# Mutating a nanobody against a bacterial anti-sigma factor antagonist

Target, a bacterial anti-sigma factor antagonist: MLVEKRGEVTILAPRHRVDTNNSPEVEKVIQENIGGGEARLVLDFAQVDYVSSAGLRVLLKTAKQIKVGGGRLALCGLNEQIKEVMEVSGFMNILDCYDNLDSSIGAIS

Starting nanobody: EVQLVESGGGLVQAGESLRLSCAASGSIFNTYLIGWYRQPPGKQREGVAAILNNEMLLYAESVKGRFAISKANAKNTVYLQMNSLRPEDTAVYYCKVDLLSTFYWGQGTQVTVSS

Backbone model:
Amino acid sequence: MLVEKRGEVTILAPRHRVDTNNSPEVEKVIQENIGGGEARLVLDFAQVDYVSSAGLRVLLKTAKQIKVGGGRLALCGLNEQIKEVMEVSGFMNILDCYDNLDSSIGAIS
Amino acid sequence: EVQLVESGGGLVQAGESLRLSCAASGSIFNTYLIGWYRQPPGKQREGVAAILNNEMLLYAESVKGRFAISKANAKNTVYLQMNSLRPEDTAVYYCKVDLLSTFYWGQGTQVTVSS
């Protein structure tokens, strides 16, 4: 998983799948990069083609944690199947989703 | 190929309940996403409730606490229990199955809730 910083914004880019097998590692990397303060995090899904229920639970937990800490979370690069999961779950109302990385960074900077 | 047939729609008064059924002609075990969408008059289709990975129940905020999705694998059928119906729940309700490689829609069933 790619980790990058641009100013105050941390960018995490998982690859291929966020599923039962790798969701604990994805969560660990998230926790290592948001610390205990006001996090500004982008999750870049441009290289992700699959999210399981386990993956979605990690995203939900992350969103809640960042909100409680007063931070900002954005997602970008969702494919149509993953967008559909977010729409049905009501997460489009909780998570800020953007078409691409630059838009996400601009929105939460 | 899977065919989906919705049933259980109708005309009801606000506060009443309906149960929708979606019968599948083939196996729907281990679907990626299976659930219910609706299209209100003059509006775009929106998600209502779904089952992700055969285990996680998802609900639109507008229906949480009032609607319940369930699945009977032995019958290849998914249900939507709709309680405390409101006029804004009026829509054509559609069943969808997503298998990752492809997806199927049902024909829709009309639900009309009068005040």
């Amino acid at each position: 998983m790619l980790v990058e910083k641009r100013g105050e914004v941390t960018i995490l880019a998982p690859r291929h799948r966020v599923d039962t097998n790798n969701s604990p590692e994805v969560e660990k990397v998230i926790q290592e990069n948001i610390g205990g303060g006001e996090a500004r995090l982008v999750l870049d899904f441009a290289q992700v083609d699959y999210v399981s229920s386990a993956g979605l639970r990690v995203l939900l937990k992350t969103a809640k944690q960042i909100k409680v800490g007063g931070g900002r979370l954005a997602l970008c690069g969702l494919n149509e199947q993953i967008k559909e999961v977010m729409e049905v779950s009501g997460f489009m109302n909780i998570l800020d989703c953007y078409d691409n990385l630059d838009s996400s960074i601009g929105a939460i900077s | 190929e899977v065919q989906l047939v919705e049933s259980g729609g109708g005309l009801v008064q606000a506060g009443e309940s309906l149960r929708l059924s979606c019968a599948a002609s083939g196996s729907i075990f281990n679907t990626y996403l299976i659930g219910w969408y609706r299209q209100p008059p003059g509006k775009q289709r929106e998600g209502v409730a779904a089952i992700l990975n055969n285990e996680m129940l998802l609900y639109a905020e507008s229906v949480k606490g009032r609607f319940a999705i369930s699945k009977a694998n032995a019958k290849n059928t998914v249900y939507l229990q709709m309680n405390s119906l409101r006029p804004e729940d009026t829509a054509v309700y559609y069943c969808k199955v997503d298998l990752l490689s492809t997806f199927y829609w049902g024909q829709g069933t009309q639900v009309t809730v009068s005040s």

All structures and binding effects described here were computed, and only experiments could confirm them.

## CDR2 at the target's Y50 loop

The first step made N53F in the nanobody's CDR2. N53 had hydrogen-bonded to the target's Y50 and the backbone of S53 while resting against S52. The result was a large predicted loss. The variant could not be placed reliably on the target, possibly because a phenyl ring was too bulky for the site and could form neither hydrogen bond.

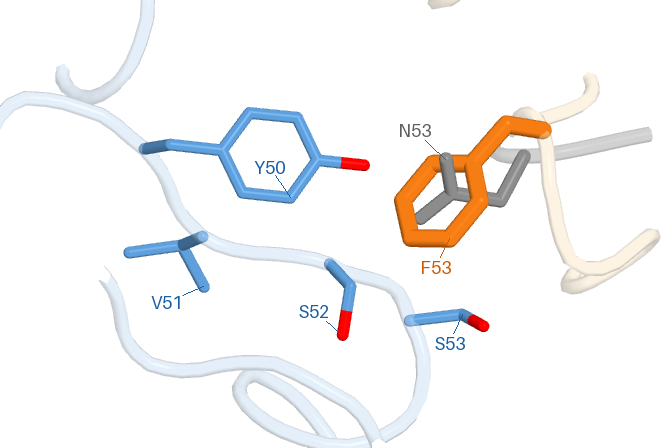
N53F overlaid on the parent's pose near target Y50, V51, S52 and S53, with the old side chain in gray, the new one in orange and target residues in blue. Only one of the repeated predictions is pictured each time, with dashes for its possible hydrogen bonds; some don't hold up in repeat predictions, and the text doesn't count them.

N53L, also made from the starting design, replaced the same hydrogen-bonding amide with a hydrocarbon of similar size. Predicted binding was sharply reduced, again with no trustworthy pose. Since leucine is close to asparagine in shape, the two steps together suggested that polarity mattered here, beyond size alone.

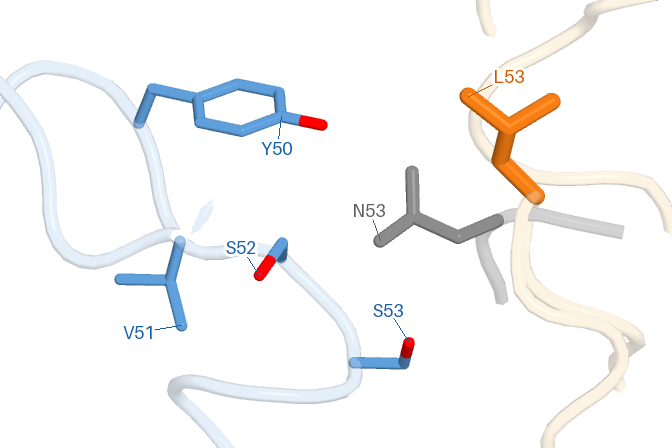
N53L overlaid on the parent's pose near target Y50, V51, S52 and S53.

## Along the target's E84 helix

Next came D98N in CDR3. D98 had hydrogen-bonded to the target's Q81, with its negative charge near that of E84. The modelled interaction got stronger, and this variant became the parent. N98 lay against Q81 and hydrogen-bonded to E84, so a repulsion had probably been exchanged for an attraction. The nanobody's F103 also gained contact with both residues. The improvement came despite the loss of a salt bridge from nanobody E55 to target R57 and a backbone hydrogen bond from nanobody A60 to target V88.

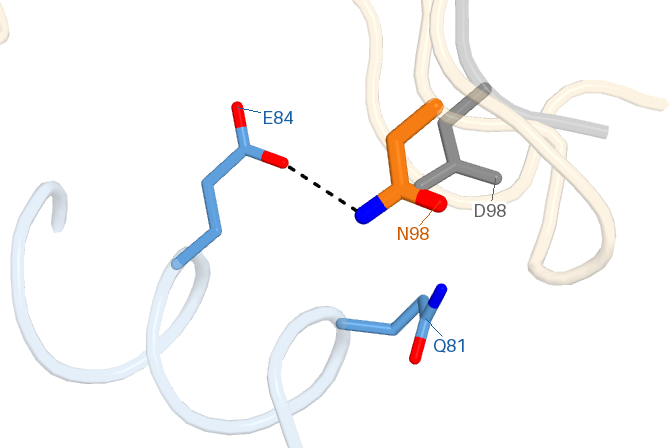
D98N with target Q81 and E84.

L58F enlarged a CDR2 side chain that had touched the target's V88 and S89. It was predicted to be beneficial and was carried forward with D98N. F58 kept both contacts and reached the target's L56 in this model, while nanobody L33 gained contact with V88. The ring likely covered this largely nonpolar patch more fully. Elsewhere, nanobody Y37 lost its packing against the helix, and L100 lost a backbone hydrogen bond to target Q81.

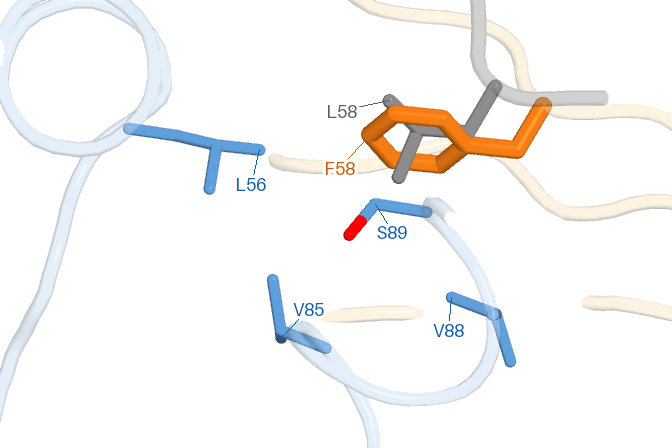
L58F with target L56, V85, V88 and S89.

## CDR3 beside the target's Y50

L100Y put an aromatic ring where the nanobody's leucine had leaned on the target's Y50. The variant was predicted to bind more weakly than the parent. Y100 still touched Y50, and nanobody Y32 and N53 gained contacts, but E55 and M56 lost their packing against target S53 and R57, respectively. The larger ring may have shifted the nanobody at the expense of these CDR2 contacts.

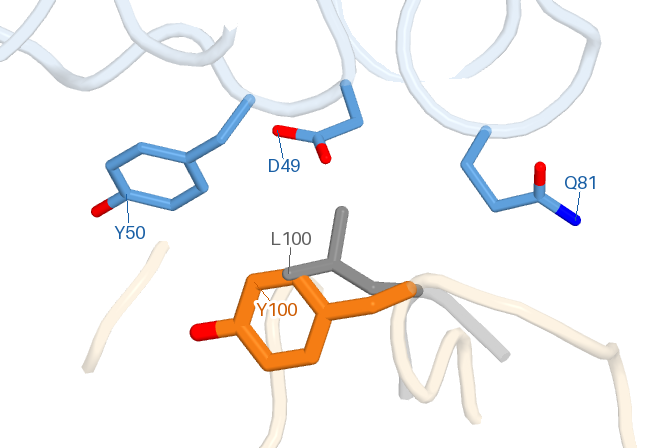
L100Y with target D49, Y50 and Q81.

L100V shortened the same Y50-facing leucine. Predicted binding was reduced, so L100 stayed. V100 made a backbone hydrogen bond to the target's Q81 but no longer reached Y50, and nanobody N98 lost its hydrogen bond to the Q81 backbone. Of the three residues compared, leucine seemed to offer the best balance of reach and bulk.

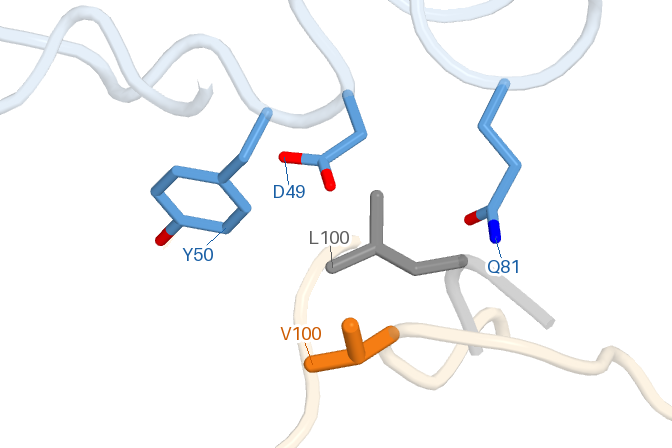
L100V with target D49, Y50 and Q81.

## CDR2 over the target's L56, V85 and V88

The following step made L52F in CDR2, where leucine had contacted the target's S53 and V85. This brought a predicted gain, and the parent became D98N+L58F+L52F. F52 kept those partners and added the target's S52 and L56, although nanobody M56 lost contact with target R57. The ring probably filled more of the space between the target's two helices.

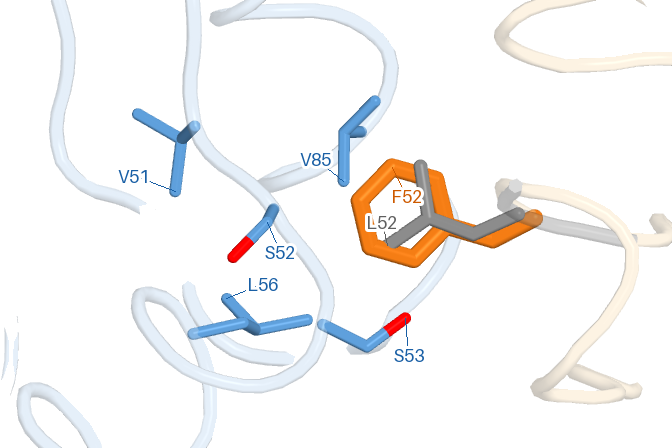
L52F with target V51, S52, S53, L56 and V85.

F52N exchanged that ring, with its contacts to target S52, S53, L56 and V85, for a small amide. The modelled interaction became far weaker, and no dependable pose emerged. The order of phenylalanine, then leucine, then asparagine was consistent with a site that rewards burial of nonpolar surface.

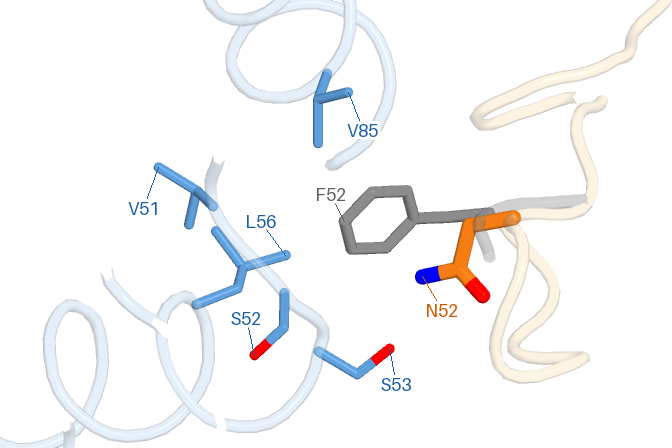
F52N overlaid on the parent's pose near target V51, S52, S53, L56 and V85.

F58Y added a hydroxyl to the nanobody ring that, in the current parent, rested on the target's V88 and S89. It was predicted to be strongly deleterious. Y58 touched the same residues, so the contacts did not explain the loss. One possibility was that the hydroxyl had to shed water without finding a hydrogen-bond partner.

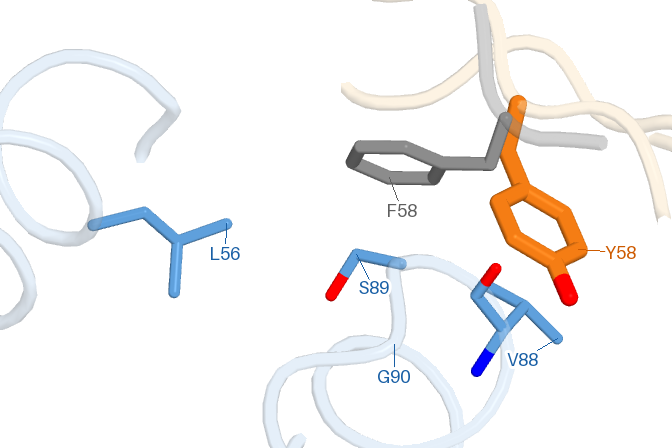
F58Y with target L56, V88, S89 and G90.

## CDR1 at position 29

F29A removed a CDR1 ring that had made no consistent contact with the target. Predicted binding was essentially unchanged, and the parent was retained. A29 made no lasting contact either, which suggested that this position lay outside the binding surface.

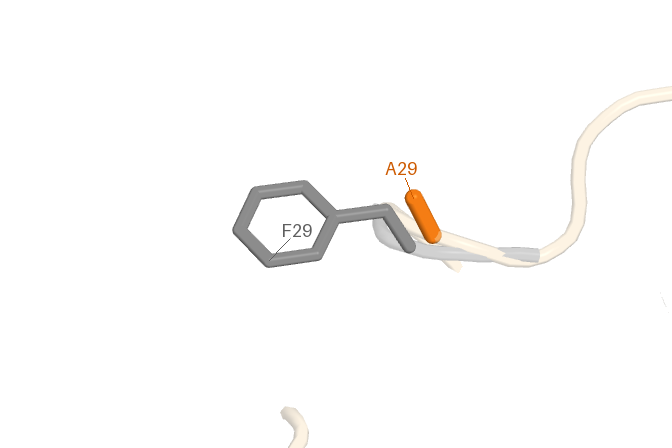
F29A, with no target residue near enough to be drawn.

## CDR3 at the target's E80, Q81 and E84

F103N replaced the CDR3 ring that had lain across the target's E80, Q81 and E84. A large predicted loss followed. N103 only grazed E84. Nanobody N98 also lost its hydrogen bonds to Q81 and E84, and L100 left target Y50, although Y32 and N53 picked up contacts. Glutamate and glutamine have nonpolar methylene groups behind their polar tips, and the ring had probably covered these while steadying the rest of CDR3.

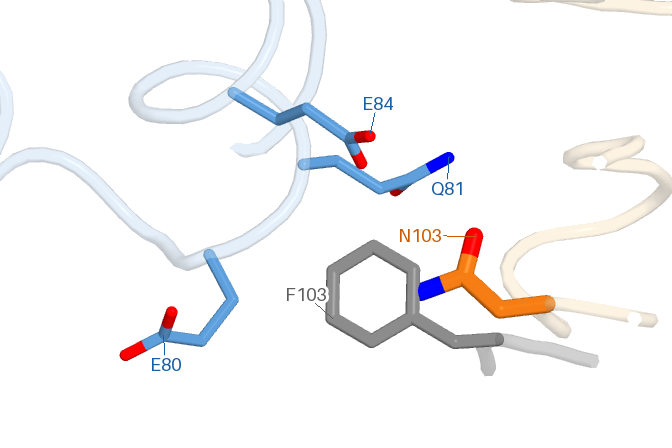
F103N with target E80, Q81 and E84.

K96R altered the nanobody lysine that had packed against the target's E84 and formed a salt bridge with it. The modelled interaction got weaker. R96 kept both interactions and nanobody L100 gained contact with target Q81, leaving no obvious cause among the contacts. The broader guanidinium group may simply have fitted less well.

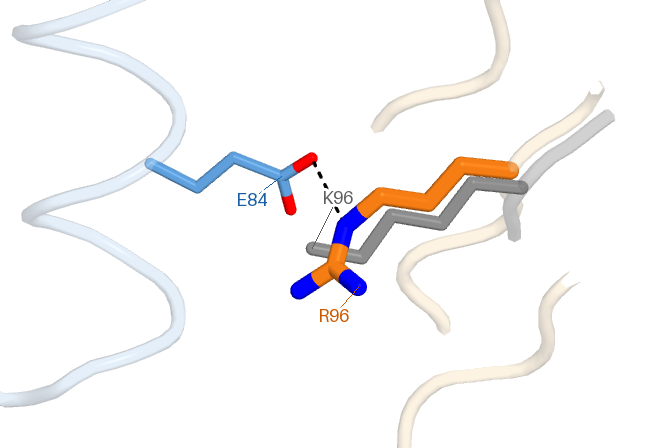
K96R with target E84.

K96Y substituted an uncharged aromatic residue for the same salt-bridging lysine. This variant was predicted to bind much more weakly than the parent. Y96 touched the target's V88 instead of E84, and nanobody N98 lost its hydrogen bonds to target Q81 and E84. The milder loss with arginine suggested that positive charge was the main need here, with lysine's shape a further advantage.

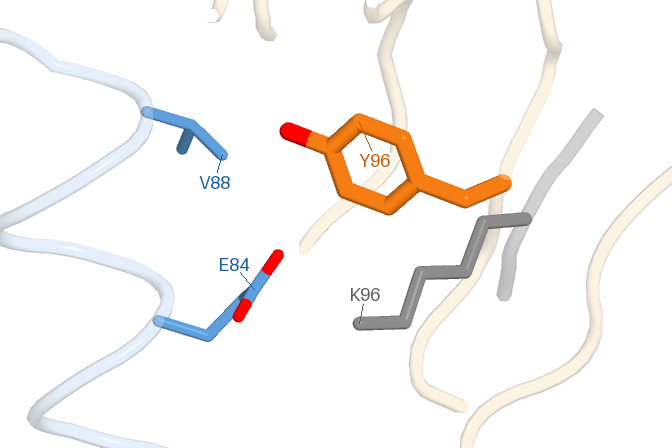
K96Y with target E84 and V88.

## CDR2 and CDR1 around the target's V88

F58G deleted the nanobody side chain that had covered the target's V88 and S89. Predicted binding fell steeply. G58 made only a glancing contact with S89, and although nanobody A50 now met V88, L33 lost that residue and Y32 lost target V85. The missing ring likely left a gap, and glycine may also have loosened the backbone.

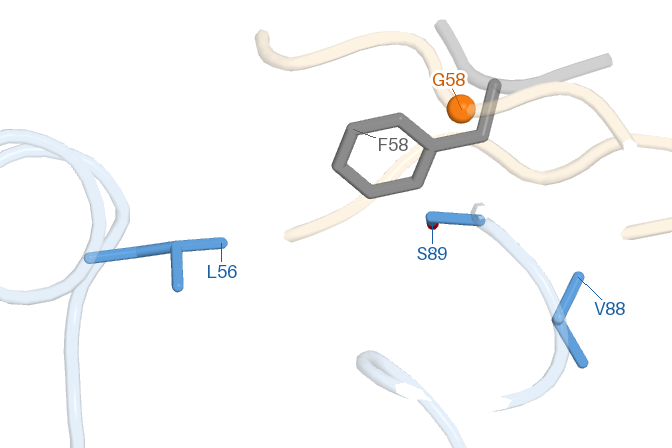
F58G with target L56, V88 and S89.

## The CDR3 ring at position 103

F103H placed a smaller, more polar ring where phenylalanine had spanned the target's E80, Q81 and E84. The mutation was predicted to be highly deleterious. H103 scarcely reached Q81, and nanobody N98 lost its hydrogen bond to that residue's backbone. A restored salt bridge from nanobody E55 to target R57 did not compensate. Together with F103N, this pointed to a need for broad nonpolar surface, which aromaticity alone did not supply.

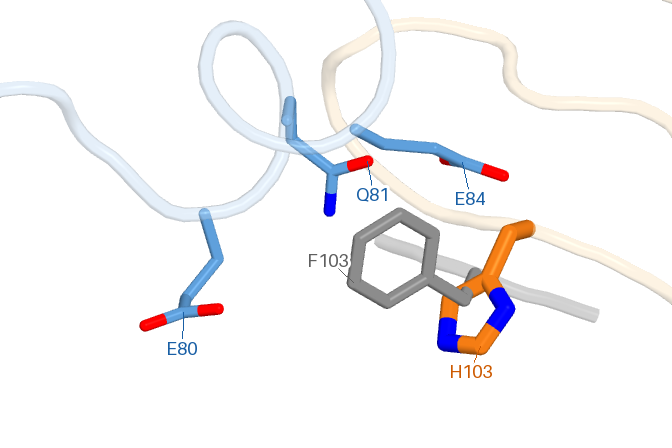
F103H with target E80, Q81 and E84.

## CDR1 against the target's E84 helix

L33G removed a CDR1 side chain that had sat against the target's E84 and V88. The modelled interaction got much weaker. G33 had no stable contact with the target, and new contacts made by nanobody Y32 and N53 did not make up the difference. Lost packing on the helix was the likely cause, perhaps compounded by a more flexible loop.

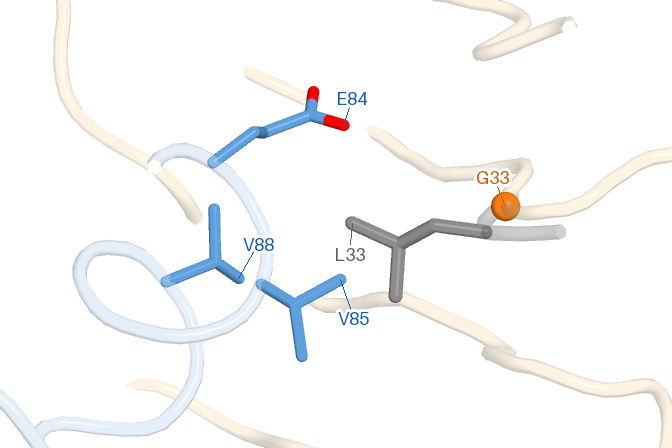
L33G with target E84, V85 and V88.

## The whole interface

The best design was D98N+L58F+L52F. It was predicted to bind far more tightly than the starting nanobody, and its interface was modelled with confidence.

Final nanobody: EVQLVESGGGLVQAGESLRLSCAASGSIFNTYLIGWYRQPPGKQREGVAAIFNNEMLFYAESVKGRFAISKANAKNTVYLQMNSLRPEDTAVYYCKVNLLSTFYWGQGTQVTVSS

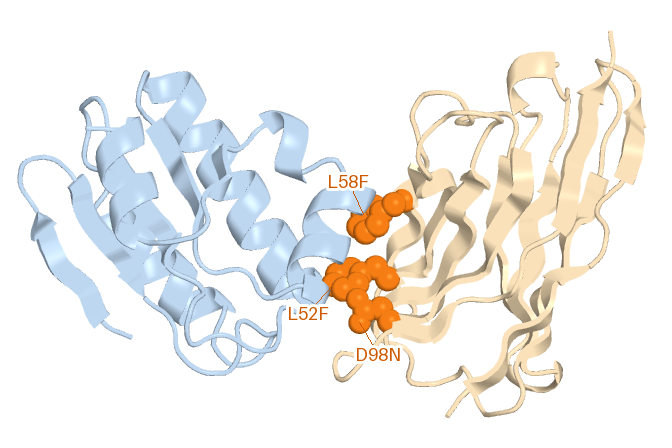
The final complex, with the target in pale blue, the nanobody in pale orange and the side chains changed by D98N+L58F+L52F as orange spheres.

Against this target, the predictions favored nonpolar side chains over its L56, V85 and V88: phenylalanine at nanobody positions 52 and 58, and leucine at 33. Around the target's acidic E84, they favored lysine at nanobody position 96, a neutral hydrogen-bonding amide at 98 and phenylalanine at 103. Beside the target's Y50, they favored asparagine at nanobody position 53 and leucine at 100. Nanobody Y32, Y37, E55 and M56 also contacted the target but were never mutated, so their preferences remained unknown.

The predictions disfavored a negative charge at nanobody position 98, nonpolar replacements at 53, polar replacements at 52 or 103, a ring hydroxyl at 58, and glycine at 33 or 58. Even the conservative K96R and L100V brought predicted losses, suggesting that side chains had to match this surface in shape as well as in chemistry.